User: What chemical problem does this site pose for a binder?

Advisor: The target, a phage tail assembly chaperone from Pelagibacterium sp., presents an acidic helical face beside a loop with greasy side chains. A nanobody must cover the nonpolar patches without burying charges that lack partners. All structures and binding changes here come from computational prediction, not from experiment.

User: These are the sequences, numbered sequentially rather than by an antibody scheme.

Target: MTWTPDPSIIITAEQKAGAQQEHAWATLRAERDRLFEETRWLVERHTEELLLGRATTLSASEYADLLAYRQDLRDLPENTIDAAEVVWPEKPEV

Starting nanobody: QVQLVETGGGLVQPGGSLRLSCTASGFTFRYSAMTWYRQAPGKQRELVAVIYSGGGGANYTDSVRGRFTISRDNTKNMVYLQMNSLKPEDTAVYYCNVSGRDSWGQGTQVTVSS

A model of the two together, with the target as the first chain:
Amino acid sequence: MTWTPDPSIIITAEQKAGAQQEHAWATLRAERDRLFEETRWLVERHTEELLLGRATTLSASEYADLLAYRQDLRDLPENTIDAAEVVWPEKPEV
Amino acid sequence: QVQLVETGGGLVQPGGSLRLSCTASGFTFRYSAMTWYRQAPGKQRELVAVIYSGGGGANYTDSVRGRFTISRDNTKNMVYLQMNSLKPEDTAVYYCNVSGRDSWGQGTQVTVSS
Repeated sequence: MTWTPDPSIIITAEQKAGAQQEHAWATLRAERDRLFEETRWLVERHTEELLLGRATTLSASEYADLLAYRQDLRDLPENTIDAAEVVWPEKPEV
Repeated sequence: QVQLVETGGGLVQPGGSLRLSCTASGFTFRYSAMTWYRQAPGKQRELVAVIYSGGGGANYTDSVRGRFTISRDNTKNMVYLQMNSLKPEDTAVYYCNVSGRDSWGQGTQVTVSS
């Protein structure tokens, strides 16, 4: 009597490749969310400064660069084919 | 309204080079990520390269990495695709696009054939 593995526990090459892709995409989205959150306070500060009528810490062009960076992060999954080989947007100096 | 005009396509032999240009208007080019797509006959349009706003980083599909280079000139509102070591598989109509928008130009035909 020859032993054969239970088919439910065999991980095929196709299933392993699919799990690796899911992990790469999850990793990309998690890092994108971290970078997005890391910059949220800059948006909040700018908005609060404007509402209080105070001089803003970021110039208008610096703030526009920050918002463009955050939009690049937001769009990153859409603009990425291989999540394991992504080059990230560069955070502006603020 | 967004307008995109692609130029620079042509017929080249395998191993040759082409430089595509895209003139963009109708949006704040400097603050937008720009992309190149291609569509071969009978195939879906596929992402080739993306360049982030401000000219930071760039991403490429595997089949072109190391051969194609995306770049931009924010003073001229232009994006470029330098294509080296061209292969027959690169034959397609090439389109530029602005990230997050569904606006397309007519594209520029690239044909790589011996």

Is A to K at position 58 of the binder worth keeping?

Advisor: Not especially; predicted binding barely changes. Either side chain in this CDR2 position only grazes the target's V87, and the new charge finds no partner.

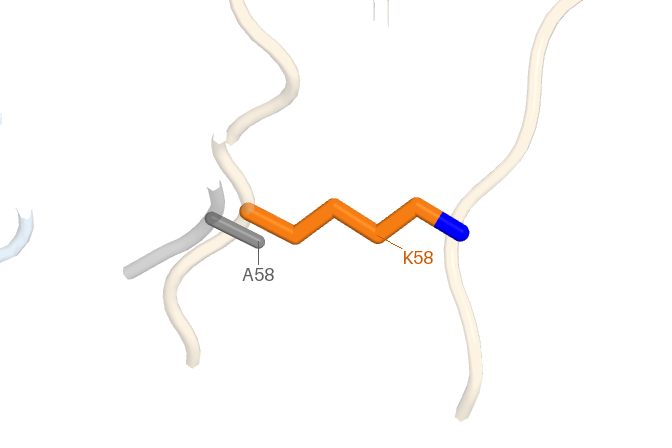
A to K at position 58, with the old side chain gray and the new one orange; target residues, blue in close-ups, are too distant to appear here. The close-ups each come from a single predicted structure, whose polar contacts are dashed; the description keeps to bonds found in a majority of the models.

User: What is the net effect of G to L at position 57 with N to L at position 59?

Advisor: A large predicted loss, with no reliable pose. In the starting design, G57 brushes the target's V87 and N59 hydrogen-bonds to that residue's backbone. Leucine cannot make this bond and may crowd the loop, but either substitution could be responsible.

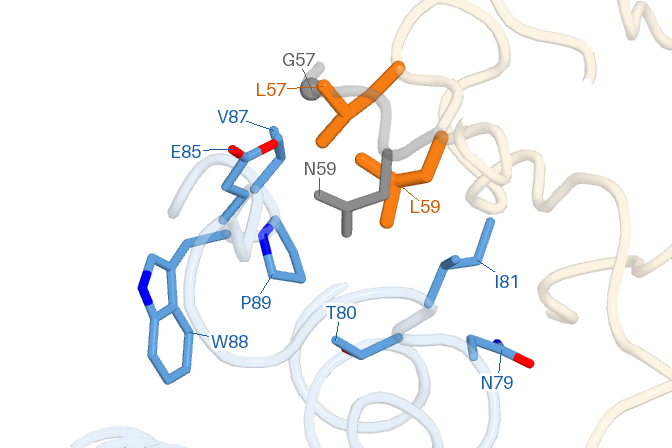
G to L at position 57 and N to L at position 59, near target I81, V87 and P89.

User: What would you expect from Y to Q at position 31 with Y to V at position 52?

Advisor: Probably much weaker binding; the model cannot place this variant confidently. Y31, in CDR1, rests on target A64, D65 and A68, while Y52, in CDR2, spans D72, L76 and V87 to P89. Losing both rings likely removes too much contact surface.

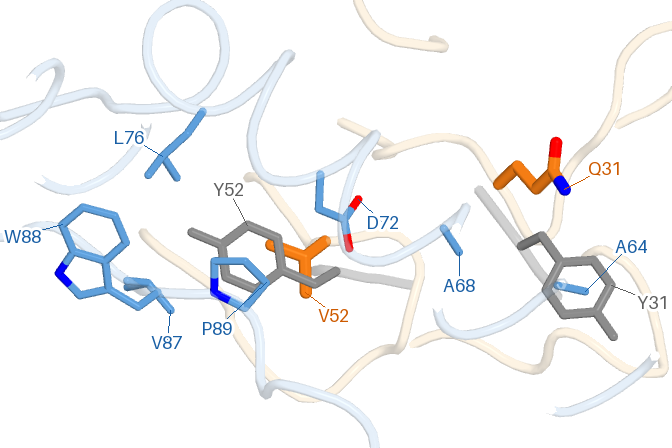
Y to Q at position 31 and Y to V at position 52, with target A64, A68, L76 and W88.

User: How does A to I at position 58 fare?

Advisor: Worse, in the prediction. Isoleucine, like alanine, hardly reaches target V87. Binder Y52 loses contact with W88 and N59 loses its hydrogen bond, but the lysine variant sheds that bond harmlessly, so the cause is unclear.

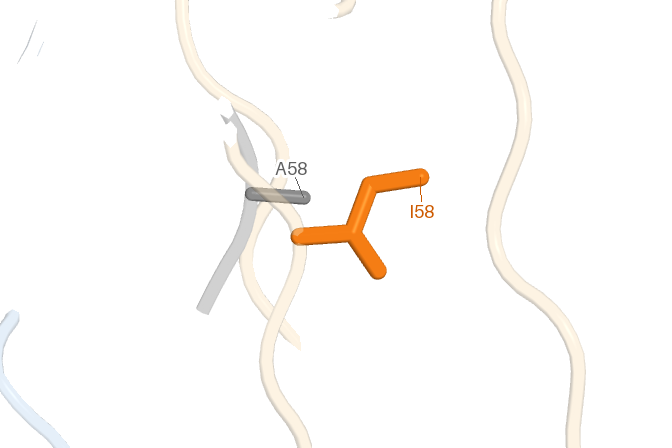
A to I at position 58, with no target residue near enough to draw.

User: Does Y to F at position 31 reduce binding?

Advisor: No, it increases predicted binding, and this becomes the best design so far. The ring keeps target A64 and A68 and trades D65 for L67. Elsewhere some contacts lapse, while binder S53, G54 and G100 gain hydrogen bonds to A68, D72 and E78. The benefit may come from this resettling more than from removing the hydroxyl itself.

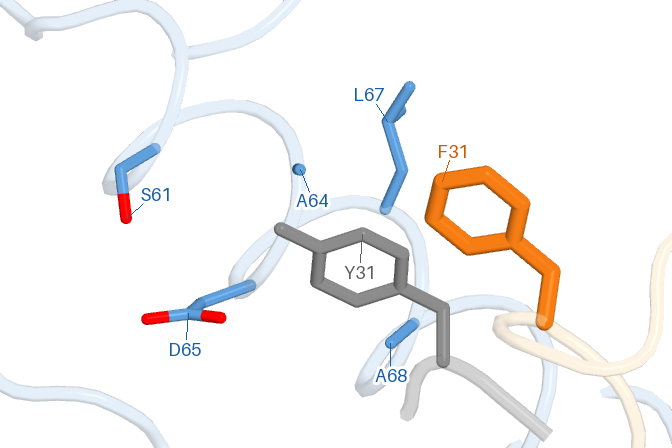
Y to F at position 31, beside target A64, D65, L67 and A68.

User: Where does R to Y at position 30 with F to W at position 31 stand?

Advisor: Behind the best design so far, as modelled. Tryptophan hydrogen-bonds to target D65 but leaves L67, and tyrosine gives up R30's salt bridge with D65. The lost charge pair is a plausible cause.

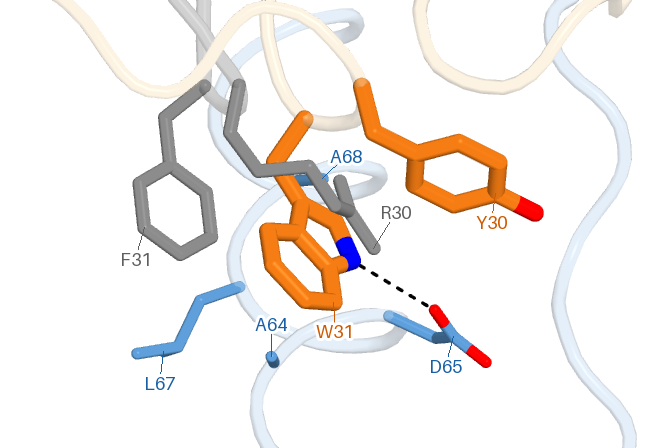
R to Y at position 30 and F to W at position 31, near target A64, D65 and A68.

User: Is G to S at position 54 with N to L at position 59 worth adopting?

Advisor: No, predicted binding declines sharply, and no dependable pose emerges. Beforehand, G54's backbone bonds to target D72 and N59 lies against V87. Both variants carrying L59 lose their pose, which casts suspicion on it, though neither tests it alone.

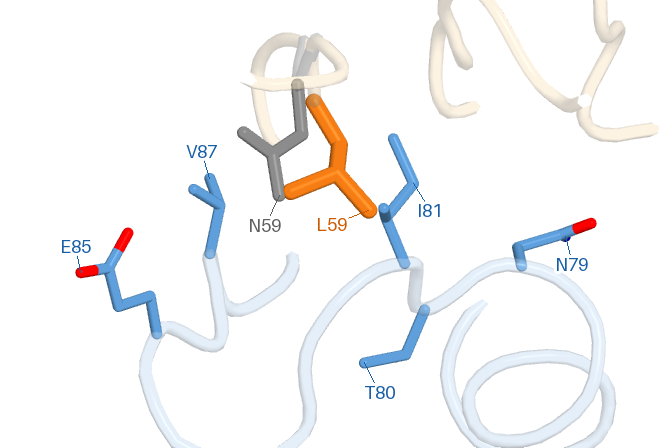
N to L at position 59, laid onto the earlier pose near target N79, I81 and V87.

User: What is the net effect of S to N at position 99?

Advisor: A large computed loss, leaving the pose uncertain. S99, in CDR3, sits against target D75 and hydrogen-bonds to N79. Asparagine is also polar, so its extra size or different bonding geometry probably fits poorly.

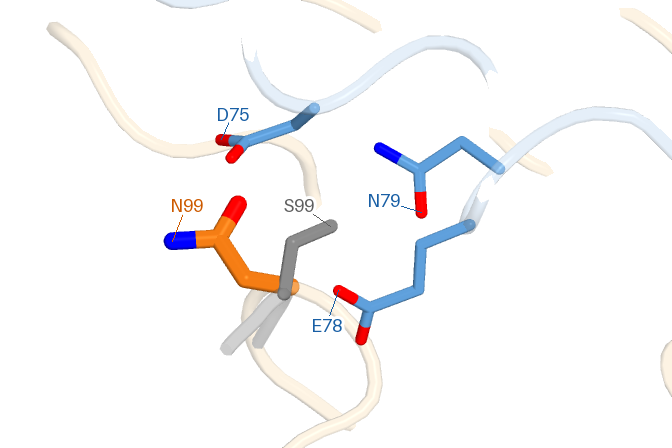
S to N at position 99, laid onto the earlier pose beside target D75, E78 and N79.

User: What should R to A at position 30 do?

Advisor: Probably weaken binding. Alanine makes no lasting contact, so the salt bridge to target D65 disappears, and neighbouring F31 slips off L67. This lone substitution supports a role for the positive charge.

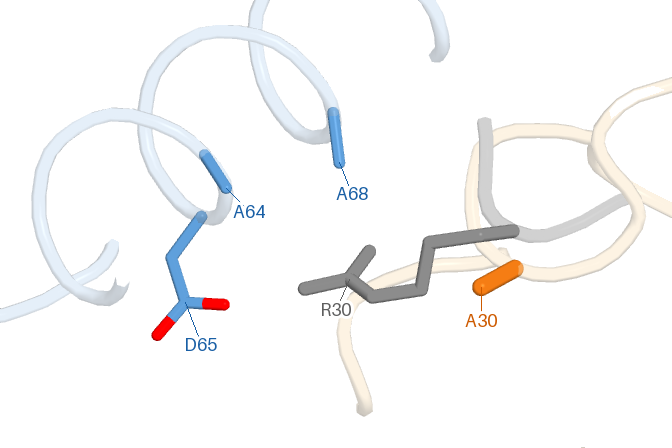
R to A at position 30, near target A64, D65 and A68.

User: How does F to T at position 31 fare?

Advisor: Far worse, by prediction. Of target A64, L67 and A68, threonine reaches only A68. Small alanines leave room on the helix that a ring seems better able to fill.

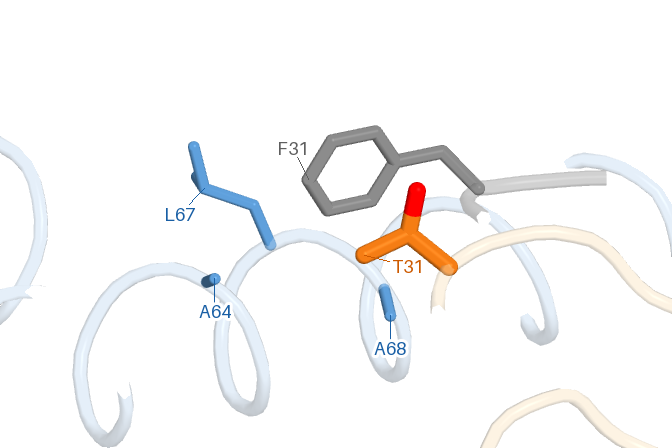
F to T at position 31, facing target A64, L67 and A68.

User: Does S to T at position 53 with G to A at position 54 reduce binding?

Advisor: Yes, it reduces modelled binding. T53 keeps serine's hydrogen bonds to target A68 and D72 and adds packing, but A54 loses glycine's backbone bond to D72. The added methyl groups may strain this CDR2 turn.

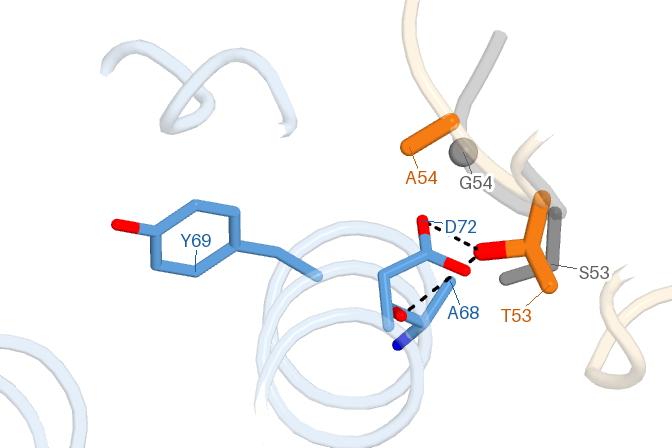
S to T at position 53 and G to A at position 54, by target A68, Y69 and D72.

User: Where does Y to W at position 52 with G to R at position 100 stand?

Advisor: Ahead in predicted binding, so both are carried forward. The larger ring keeps the hydrogen bond to target V87's backbone and extends its packing to N79 and W88. R100, in CDR3, retains glycine's backbone bond to E78, adding a salt bridge with D75 and a bond to R74's backbone. Both suit their surroundings, and the credit cannot be divided.

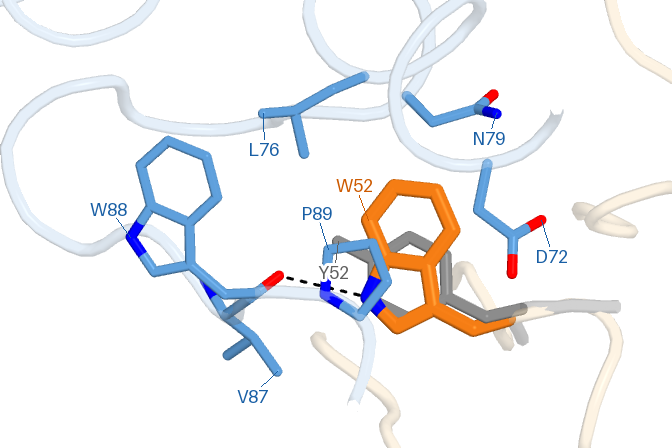
Y to W at position 52, among target D72, L76, N79, W88 and P89.

User: Is G to P at position 57 with A to T at position 58 worth keeping?

Advisor: Yes, predicted binding improves, making this the best design so far. Where glycine skims target V87, proline nestles against V87, P89 and E90, and may also stiffen CDR2. T58 remains peripheral, so the contacts point to proline, though it is not tested alone.

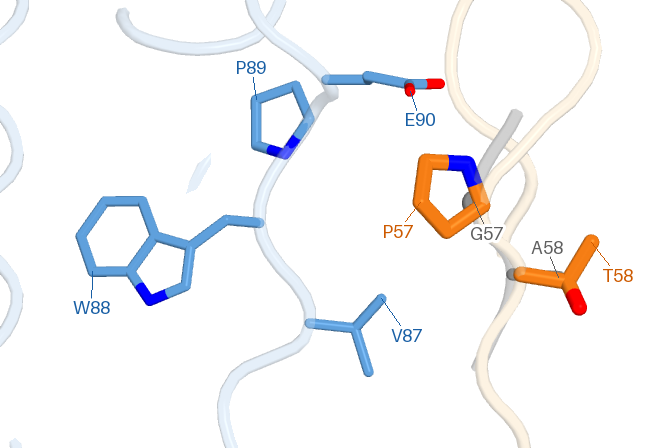
G to P at position 57 and A to T at position 58, along target V87 to E90.

User: What is the net effect of S to V at position 32?

Advisor: Essentially none is predicted, so serine stays. It lightly touches target D72, and valine adds only a glancing contact with Q71.

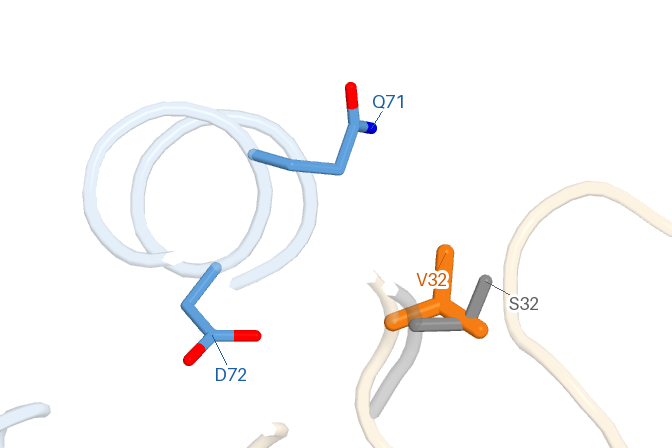
S to V at position 32, near target Q71 and D72.

User: What would you expect from W to N at position 52 with S to K at position 99?

Advisor: Probably much weaker binding. N52 keeps only target D72 from tryptophan's broad footprint, and K99 exchanges the hydrogen bond to N79 for a salt bridge with D75. New charge pairing apparently cannot offset these losses.

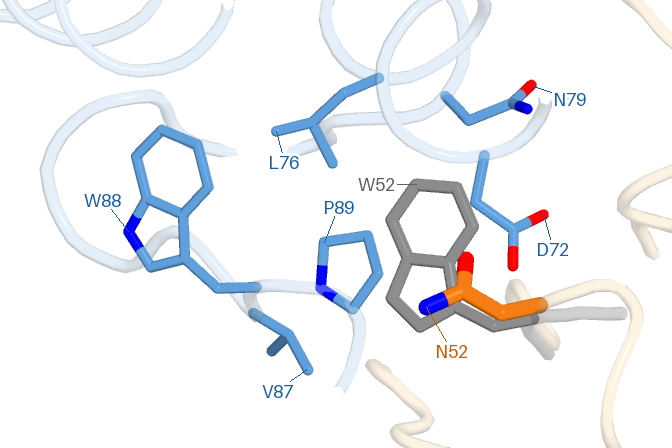
W to N at position 52, with target D72, L76, W88 and P89.

User: How does P to A at position 57 with N to H at position 59 fare?

Advisor: It is predicted to fare worse. H59 gains packing on target I81 and a bond to N79's backbone, but A57 gives up proline's close fit against V87, P89 and E90. That loss may outweigh the gains.

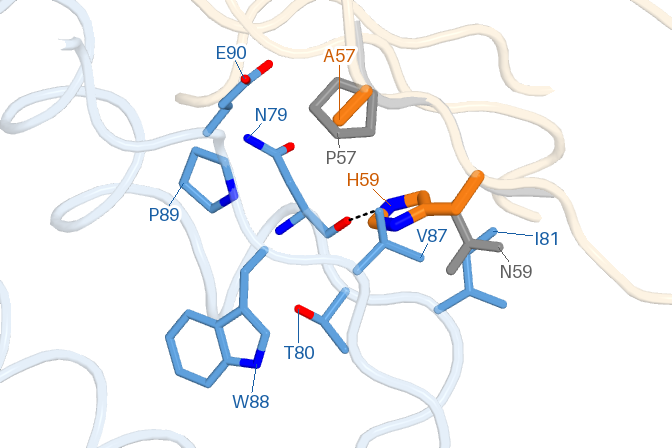
P to A at position 57 and N to H at position 59, near target N79, I81, V87 and P89.

User: Does F to Y at position 31 reduce binding?

Advisor: No, computed binding holds, and phenylalanine stays. Tyrosine covers target A64 and A68 as phenylalanine does, and also reaches L67. In this setting the ring appears to matter more than the hydroxyl.

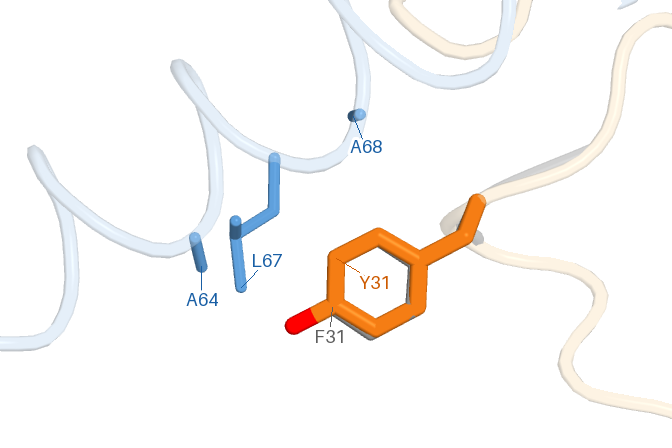
F to Y at position 31, against target A64, L67 and A68.

User: Which design is best overall?

Advisor: The one carrying F31, W52, P57, T58 and R100. Its modelled interface is confident, and its predicted binding is far better than the start's.

Final nanobody: QVQLVETGGGLVQPGGSLRLSCTASGFTFRFSAMTWYRQAPGKQRELVAVIWSGGGPTNYTDSVRGRFTISRDNTKNMVYLQMNSLKPEDTAVYYCNVSRRDSWGQGTQVTVSS

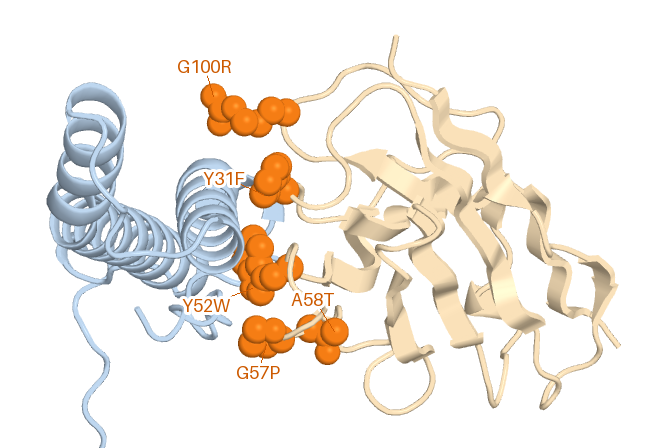
The final complex, with the target pale blue, the binder pale orange and changed side chains as orange spheres.

User: What does this target want from a binder?

Advisor: The predictions favor aromatic rings at two binder positions: F or Y at 31, over target A64 and A68, and a large ring at 52, between the helix and the loop around W88. The best design flanks these with arginines at 30 and 100, pairing with target D65 and D75, and proline at 57 against the loop. Small residues are favored at the close polar contacts: S53 and G54 by target D72, and S99 by N79. Binder positions 32 and 58 offer little direct contact. The predictions argue against replacing the rings with small side chains, dropping the charge at 30, enlarging 99, or putting isoleucine at 58, and, less certainly, against leucine at 59.